# Design review: a minibinder against a putative phosphoglycerate mutase

The target is a putative phosphoglycerate mutase protein: MAEVHVCRHGQDEDNRDGLLNGRRDRPLTALGREQASEVALRLKNGGVSYDVILASPLQRAYETACAIGRALDLVVETDEELTERDFGILAGKPVADIRKYAGENVLQGDKVLYFLEVEGAETFDECFNRAARLLKRVDERFSGKRVLLVCHGDIGKMVQAVRKNITWRDALLLPYMSNTDIVEL

The starting minibinder: MSSSSSERFEAEKRRADRLLRFYLDLFANNPDLSSRLSRLYRRLRNARSLDEVEAIRDELHEIVSY

Predicted complex (target, then binder):
């Protein structure tokens, strides 16, 4: 098996503006670039090294990963299955409007409100299955290696669910990842 | 930029206000978060510049995050 760490991207423009991003492809803010540089420097100076960096192709994650890759002298590879959960009709909507679209089909986490089902959105079952396929490929390709996955809030929770062997509902209740947080799995 | 720095300030302040009210409601039964969010909301109501609104949003992001 590979040793897997998961990193959430730096702040993007949708985060700054309180909008749900999903598969929208907005750039990092100035703060997001600072966060990426800070985590990259922390990793360079720390005792944890990586053999592989895999990133979501969305620019907020890819650019965060590239800052880390430059600091660690590693090439960043992208993987489509690290892309954020598809938010359907909620993409681009204010975070404050989640209940307007999802009604009571929500789950309150420690720092966020998860919508479970809205028109066009990927379900957590589907997102969990993507994470499982991704991790199977990671384990096959990088057995015995340390792999950093740079991705997003919801897909990062599904990676945790698979690796911890817990339900996706229980994974959503784990501490939420702030921008550029890293969880070791 | 005639449309312009005053309009942008008001728009950003309204956006932050909506977000803070959402989190105040969401965490109404959490005394620690509710207290921190209430202090931040009071600062927002008194904010006079974009720099102040941005600092408040950055601090909000450290307390609660999406």
């Amino acid at each position: 098996m590979a040793e897997v760490h998961v990193c959430r991207h730096g702040q993007d423009e949708d985060n700054r503006d309180g909008l749900l991003n999903g598969r929208r492809d907005r750039p990092l803010t100035a703060l997001g670039r600072e966060q990426a540089s800070e985590v990259a420097l922390r990793l360079k100076n720390g005792g944890v090294s990586y053999d592989v960096i895999l990133a979501s192709p969305l620019q907020r994650a890819y650019e965060t990963a590239c800052a880390i890759g430059r600091a660690l002298d590693l090439v960043v590879e992208t993987d489509e299955e690290l892309t954020e959960r598809d938010f359907g009709i909620l993409a681009g909507k204010p975070v404050a409007d989640i209940r307007k679209y999802a009604g009571e089909n929500v789950l309150q986490g420690d720092k966020v409100l998860y919508f479970l089902e809205v028109e066009g959105a990927e379900t957590f079952d589907e997102c969990f299955n993507r994470a499982a396929r991704l991790l199977k490929r990671v384990d096959e390709r990088f057995s015995g290696k340390r792999v950093l996955l740079v991705c997003h809030g919801d897909i990062g929770k599904m990676v945790q669910a698979v690796r911890k062997n817990i339900t996706w509902r229980d994974a959503l209740l784990l501490p939420y990842m702030s921008n550029t947080d890293i969880v070791e799995l | 930029m005639s449309s312009s720095s005053s309009e942008r300030f008001e728009a950003e302040k309204r956006r932050a206000d909506r977000l803070l009210r959402f989190y105040l409601d969401l965490f109404a039964n959490n005394p620690d978060l509710s207290s921190r969010l209430s202090r931040l909301y009071r600062r927002l109501r008194n904010a006079r510049s974009l720099d102040e609104v941005e600092a408040i949003r950055d601090e909000l992001h450290e307390i609660v995050s999406y």

All structures and binding outcomes here are computed predictions, and none has been measured in an experiment.

## Helix 1 and the C-terminal tail

The first candidate, L26F/S65Q, comes out far behind the starting design in the prediction. Binder Leu26, on helix 1, rests against target Gln108 and Leu113, with a backbone hydrogen bond to Gln108. In the binder's tail, Ser65 hydrogen-bonds to target Arg8 and touches Tyr176. Both swaps add bulk that may not fit, but the candidate cannot be placed reliably on the target. The starting design remains the parent, the best so far and the base for further swaps.

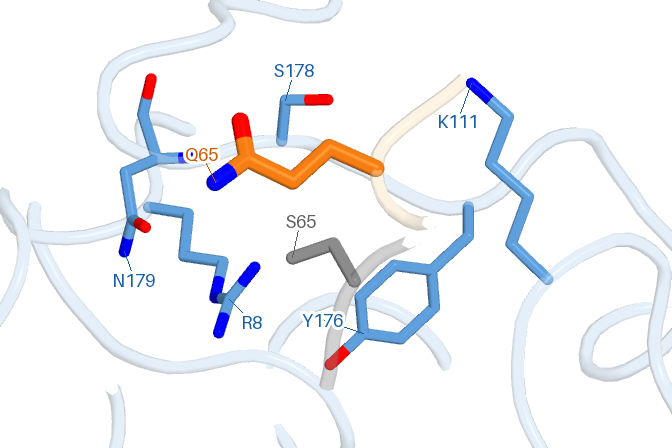
S65Q laid onto the parent's pose, with the old side chain gray, the new one orange, and target residues including Arg8 and Tyr176 blue. In every panel, a dashed line is a polar contact in that particular model; the text goes by what most predictions agree on, which may be fewer bonds.

With E12K/L26M, predicted affinity falls sharply. Binder Glu12 lies near the like-charged target Asp17, so lysine looks favorable, while methionine replaces the branched leucine beside target Leu113 with a more flexible chain. No dependable complex emerges, and the two effects cannot be separated.

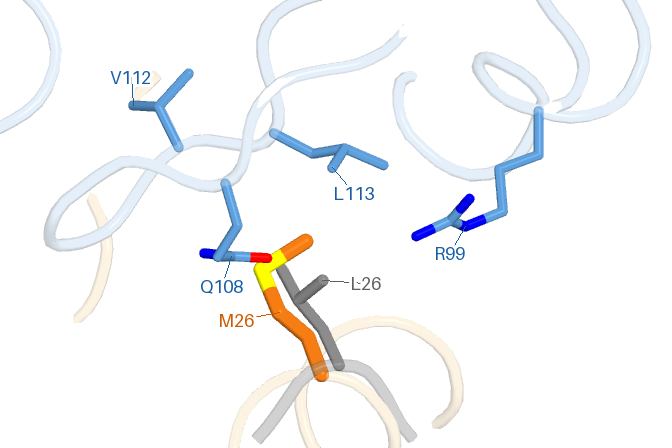
L26M beside target Arg99, Gln108, Val112 and Leu113.

F27Y/Y66L is also expected to hurt badly. Binder Phe27 leans on target Asp110 and Lys111. The binder's terminal Tyr66 nestles among target Leu20, Phe87, Val95 and Val112, while its backbone hydrogen-bonds to Arg8 and Asn15. Leucine may underfill this hydrophobic pocket, though the candidate's own contacts are uncertain.

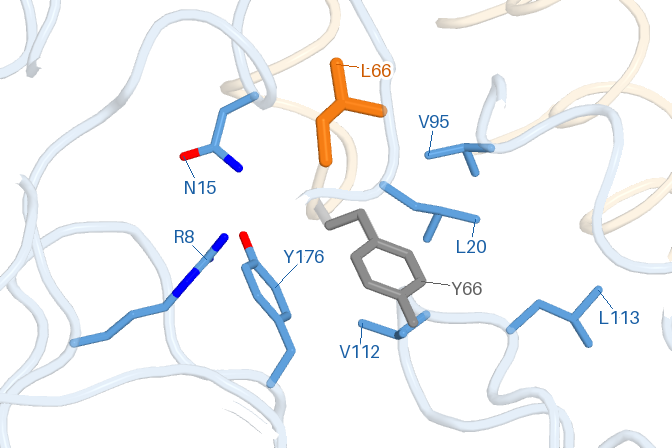
Y66L among target Arg8, Asn15, Leu20, Val95 and Val112.

## The interface edges and the hydrophobic contacts

E12D/D58G leaves predicted affinity about the same and is not kept. The shorter binder Asp12 no longer sits close to target Asp17 and finds no steady partner. On binder helix 3, Asp58 only grazes target Gln11 and Leu31, and glycine still brushes Gln11. Such marginal contacts may explain why little changes.

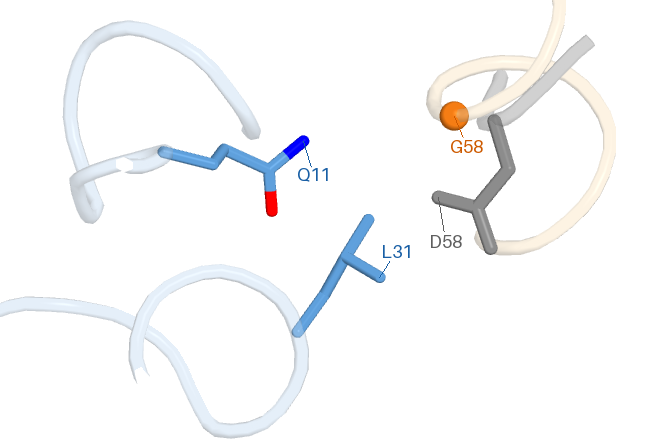
D58G near target Gln11 and Leu31.

For Y23E/D58L, predicted affinity is much lower. Binder Tyr23 lightly touches target Val95 and Lys111, and binder Asp58 is similarly peripheral, yet the candidate has no clear binding position. A charge near target Val95 could be costly, but these faint contacts do not explain so large a loss.

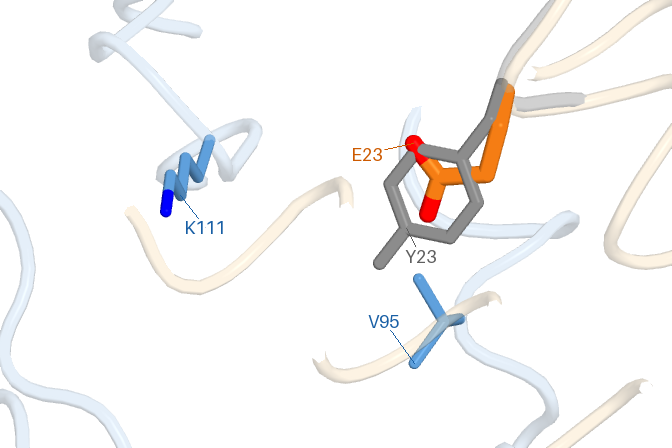
Y23E overlaid on the parent's pose, near target Val95 and Lys111.

R57N/Y66Q lands far behind the parent in the prediction. Binder Arg57 forms a salt bridge with target Asp17 and a hydrogen bond to the backbone of Arg16, whose positive charge is also close. Asparagine probably lacks that reach, and glutamine offers the tail's pocket no ring. The resulting placement is unreliable.

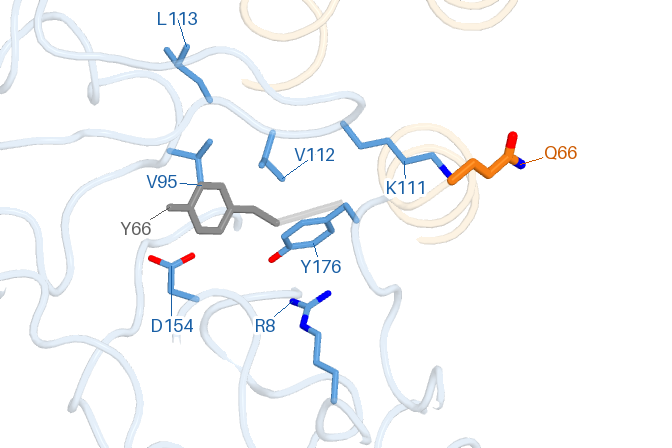
Y66Q set onto the parent's pose, with target Arg8, Val95, Val112 and Asp154.

Predicted affinity falls with L19I/F22E. Binder Leu19 and Phe22 both cover target Val95, and the ring extends to Ala96 and Leu113. Glutamate on this nonpolar patch seems a likelier problem than the conservative isoleucine, although there is no trustworthy pose to check this against.

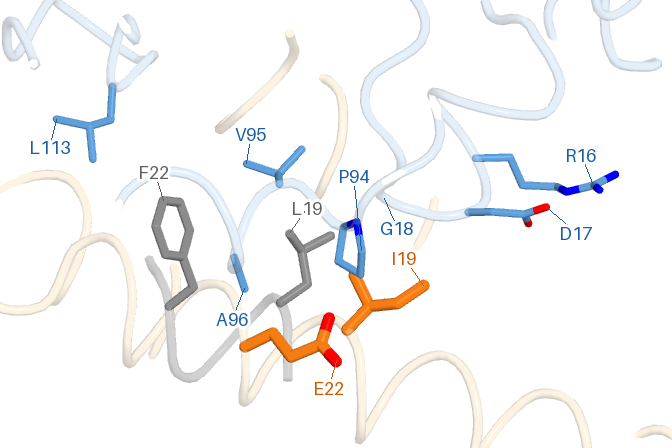
L19I/F22E facing target Gly18, Pro94, Val95, Ala96 and Leu113.

L33F/Y66M brings a steep drop in predicted affinity. Binder Leu33, on helix 2, scarcely reaches target Asp110, whereas binder Tyr66 is extensively engaged. The new arrangement is uncertain. Methionine's hydrophobicity may be no substitute for the ring's shape, or phenylalanine may disturb the binder's fold.

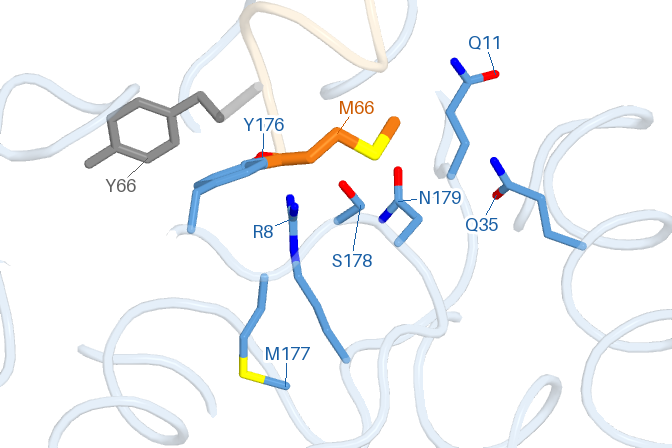
Y66M with target Arg8, Gln11, Tyr176 and Asn179.

V64A/Y66Q likewise comes out far behind in the prediction. Binder Val64 makes only glancing contact with target Lys111, so the lost tyrosine is the stronger suspect. Like the other candidates lacking that ring, this one has no well-defined pose, and the starting design is still the parent.

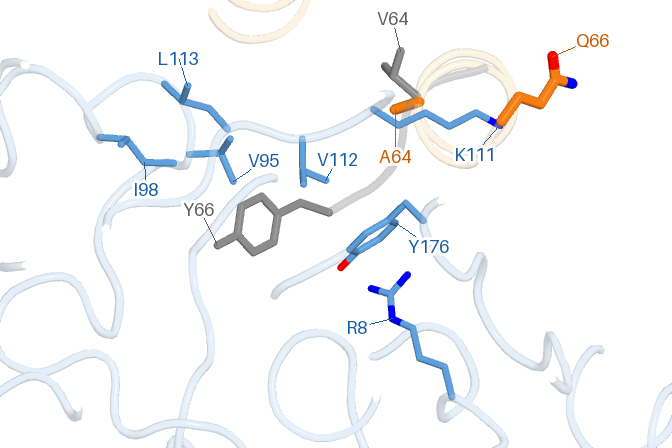
V64A/Y66Q superimposed on the parent's pose, near target Val95, Ile98, Lys111 and Val112.

## Helix 3 and the adjoining tail

Predicted affinity rises with E54H/R57M. Binder Glu54 has no consistent target partner, but histidine lies against target Arg16 and hydrogen-bonds to it. Binder Met57 gives up the arginine's salt bridge and hydrogen bond and only skims target Arg16, Asp17 and Gly18. Binder Asp58 also gains a hydrogen bond to target Gln11. The new contacts, relief of repulsion with target Arg16, or both may outweigh the losses. Both swaps are carried forward.

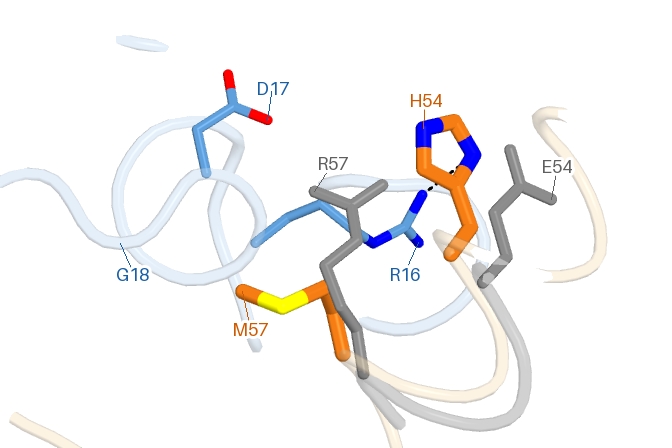
E54H/R57M beside target Arg16, Asp17 and Gly18.

Against this new parent, L33N/M57Y has much lower predicted affinity. Binder Asn33 grazes target Asp110 as leucine does, and binder Tyr57 brushes only target Arg16. Binder Leu19 gains contact with target Gly18, but the tail loses ground: Val64 leaves target Lys111, and Tyr66 leaves target Ile98. Either swap might shift how the helices sit and so loosen the tail.

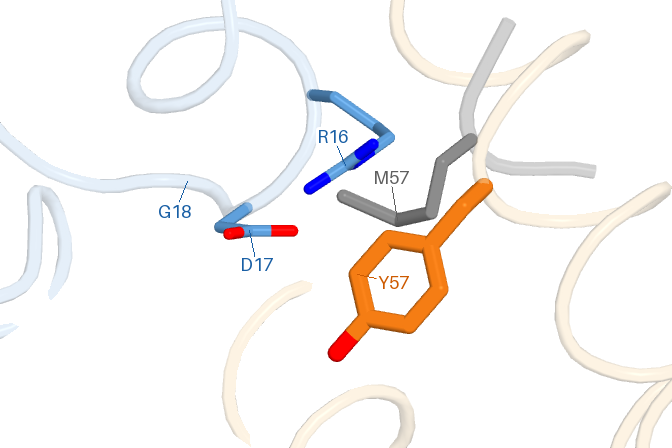
M57Y near target Arg16, Asp17 and Gly18.

V64L/S65R is expected to hurt greatly. In the parent, Val64 rests on target Lys111 and the backbone of Ser65 hydrogen-bonds to target Tyr176. Both replacements are larger, and arginine could bring a like charge toward target Arg8. Crowding and repulsion are plausible, but the modelled complex is too uncertain to show either.

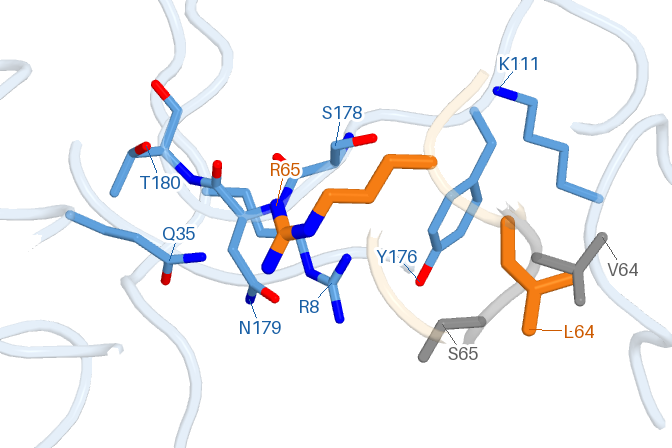
V64L/S65R laid onto the parent's pose, with target Arg8, Lys111, Tyr176 and Asn179.

## The target-facing sides of helices 1 and 3, and the tail

R18Y/H61Q comes out ahead in the prediction. Binder Arg18 touches target Ala96 and forms a salt bridge with Asp97. Tyrosine keeps the first contact, turns the second into a hydrogen bond and also reaches target Pro94. Binder Gln61 does what histidine does in the parent, lying against target Asn15 and hydrogen-bonding to its backbone. The ring's wider coverage may explain the gain, though neither swap is tested alone. Both join the parent.

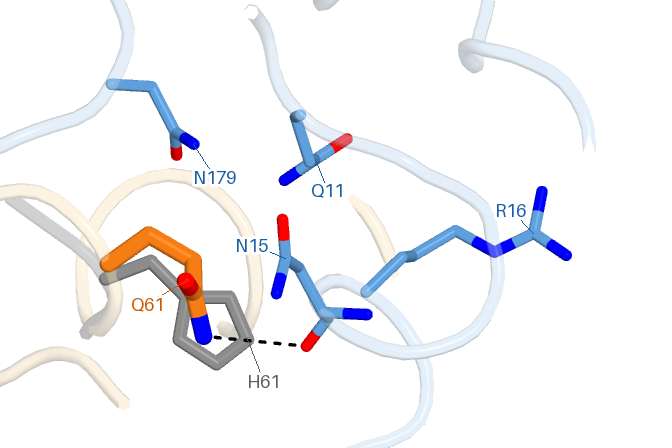
H61Q near target Gln11, Asn15, Arg16 and Asn179.

With L19Q/F22Y, predicted affinity is lower. Binder Gln19 leaves target Val95 for contact with Gly18 and a hydrogen bond to the backbone of Asp17. Binder Tyr22 keeps target Val95 and Ala96 but loses Leu113. Elsewhere in the binder, Gln61 gains target Arg16, Glu12 moves clear of target Asp17, and Ser65 stops resting on target Tyr176. The gains apparently do not repay the lost hydrophobic coverage.

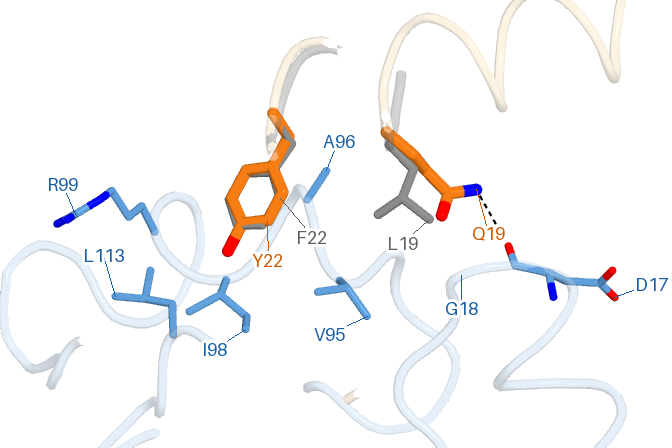
L19Q/F22Y facing target Asp17, Gly18, Val95, Ala96 and Leu113.

L19V/Q61V is expected to help, and it becomes the parent. Binder Val19 reaches target Gly18 while keeping Val95. Binder Val61 gives up a hydrogen bond but fits against both Gln11 and Asn15 of the target. Other binder residues gain contacts: Arg15 with target Leu19, Tyr23 with target Val95, and Met57 with target Arg16. Meanwhile, binder Phe27 and Ser65 lose their packing against target Asp110 and Tyr176, respectively. The smaller side chains may let both helices settle more closely.

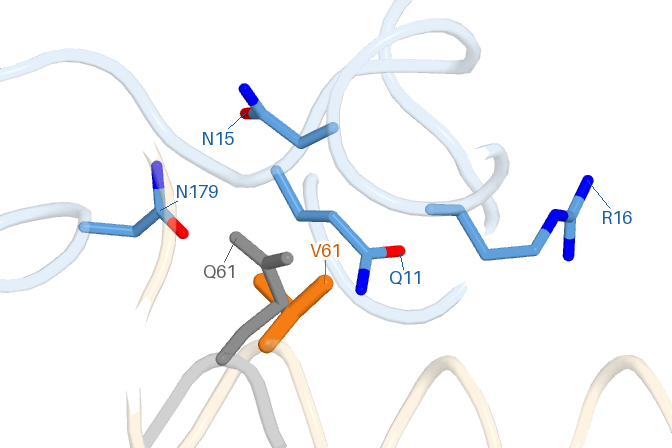
Q61V beside target Gln11, Asn15, Arg16 and Asn179.

Predicted affinity falls a long way with Y18L/L26R. Binder Leu18 retains only target Ala96, losing Pro94 and the hydrogen bond to Asp97. Binder Arg26 still contacts target Gln108 and Leu113, though its hydrogen bond to Gln108 now comes from the side chain. Binder Arg15 loses its salt bridge to target Asp17, and binder Val19 and Tyr23 both leave target Val95, suggesting that much of helix 1 sits less well.

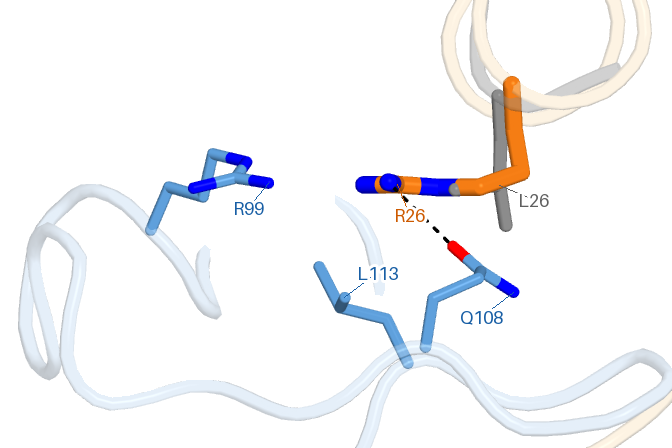
L26R near target Arg99, Gln108 and Leu113.

H54W/S65Y comes out far behind the parent in the prediction. Binder His54 lies against target Arg16. Binder Ser65 hydrogen-bonds to target Arg8 and Tyr176 through its backbone, and to Arg8 through its hydroxyl as well. A large ring could crowd either site, but no reliable pose shows whether it does.

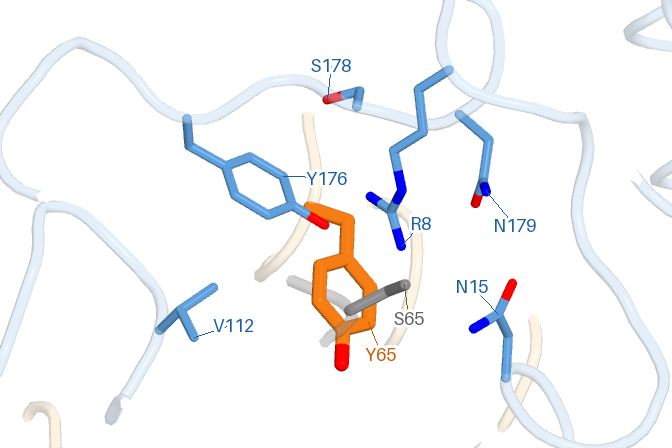
S65Y overlaid on the parent's pose, among target Arg8, Asn15, Tyr176 and Asn179.

## The interface as a whole

The best design carries R18Y/L19V/E54H/R57M/H61V, and its predicted affinity is far higher than the starting design's.

Its sequence: MSSSSSERFEAEKRRADYVLRFYLDLFANNPDLSSRLSRLYRRLRNARSLDEVHAIMDELVEIVSY

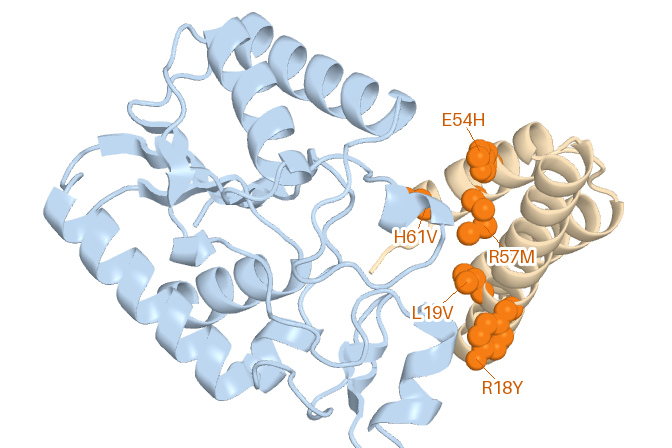
The whole final complex, with the target pale blue, the binder pale orange, and side chains that differ from the start as orange spheres.

This interface is modelled with confidence, but every candidate changes two positions, so individual preferences remain inferences.

In the binder's tail, the predictions favor a small Ser65 bonded to target Arg8 and Tyr176, followed by an aromatic Tyr66. That tyrosine sits among target Leu20, Phe87, Val95, Ile98, Val112, Tyr114 and Phe115, and hydrogen-bonds to Asp154. Just before them, binder Ile63 and Val64 hold target Lys111.

On helix 1, they favor hydrophobic cover for target Val95, Ala96 and Leu113, supplied by binder Val19, Phe22, Tyr23 and Leu26. At the polar rim, binder Tyr18 combines ring contact with a hydrogen bond to target Asp97, and binder Arg15 pairs with target Asp17. On helix 3, they favor medium-sized, largely neutral His54 and Met57 beside target Arg16, and a compact Val61 against target Gln11 and Asn15.

The predictions argue against replacing binder Tyr66 or Leu26, enlarging Ser65, or putting charged or strongly polar side chains over the target's Val95 patch.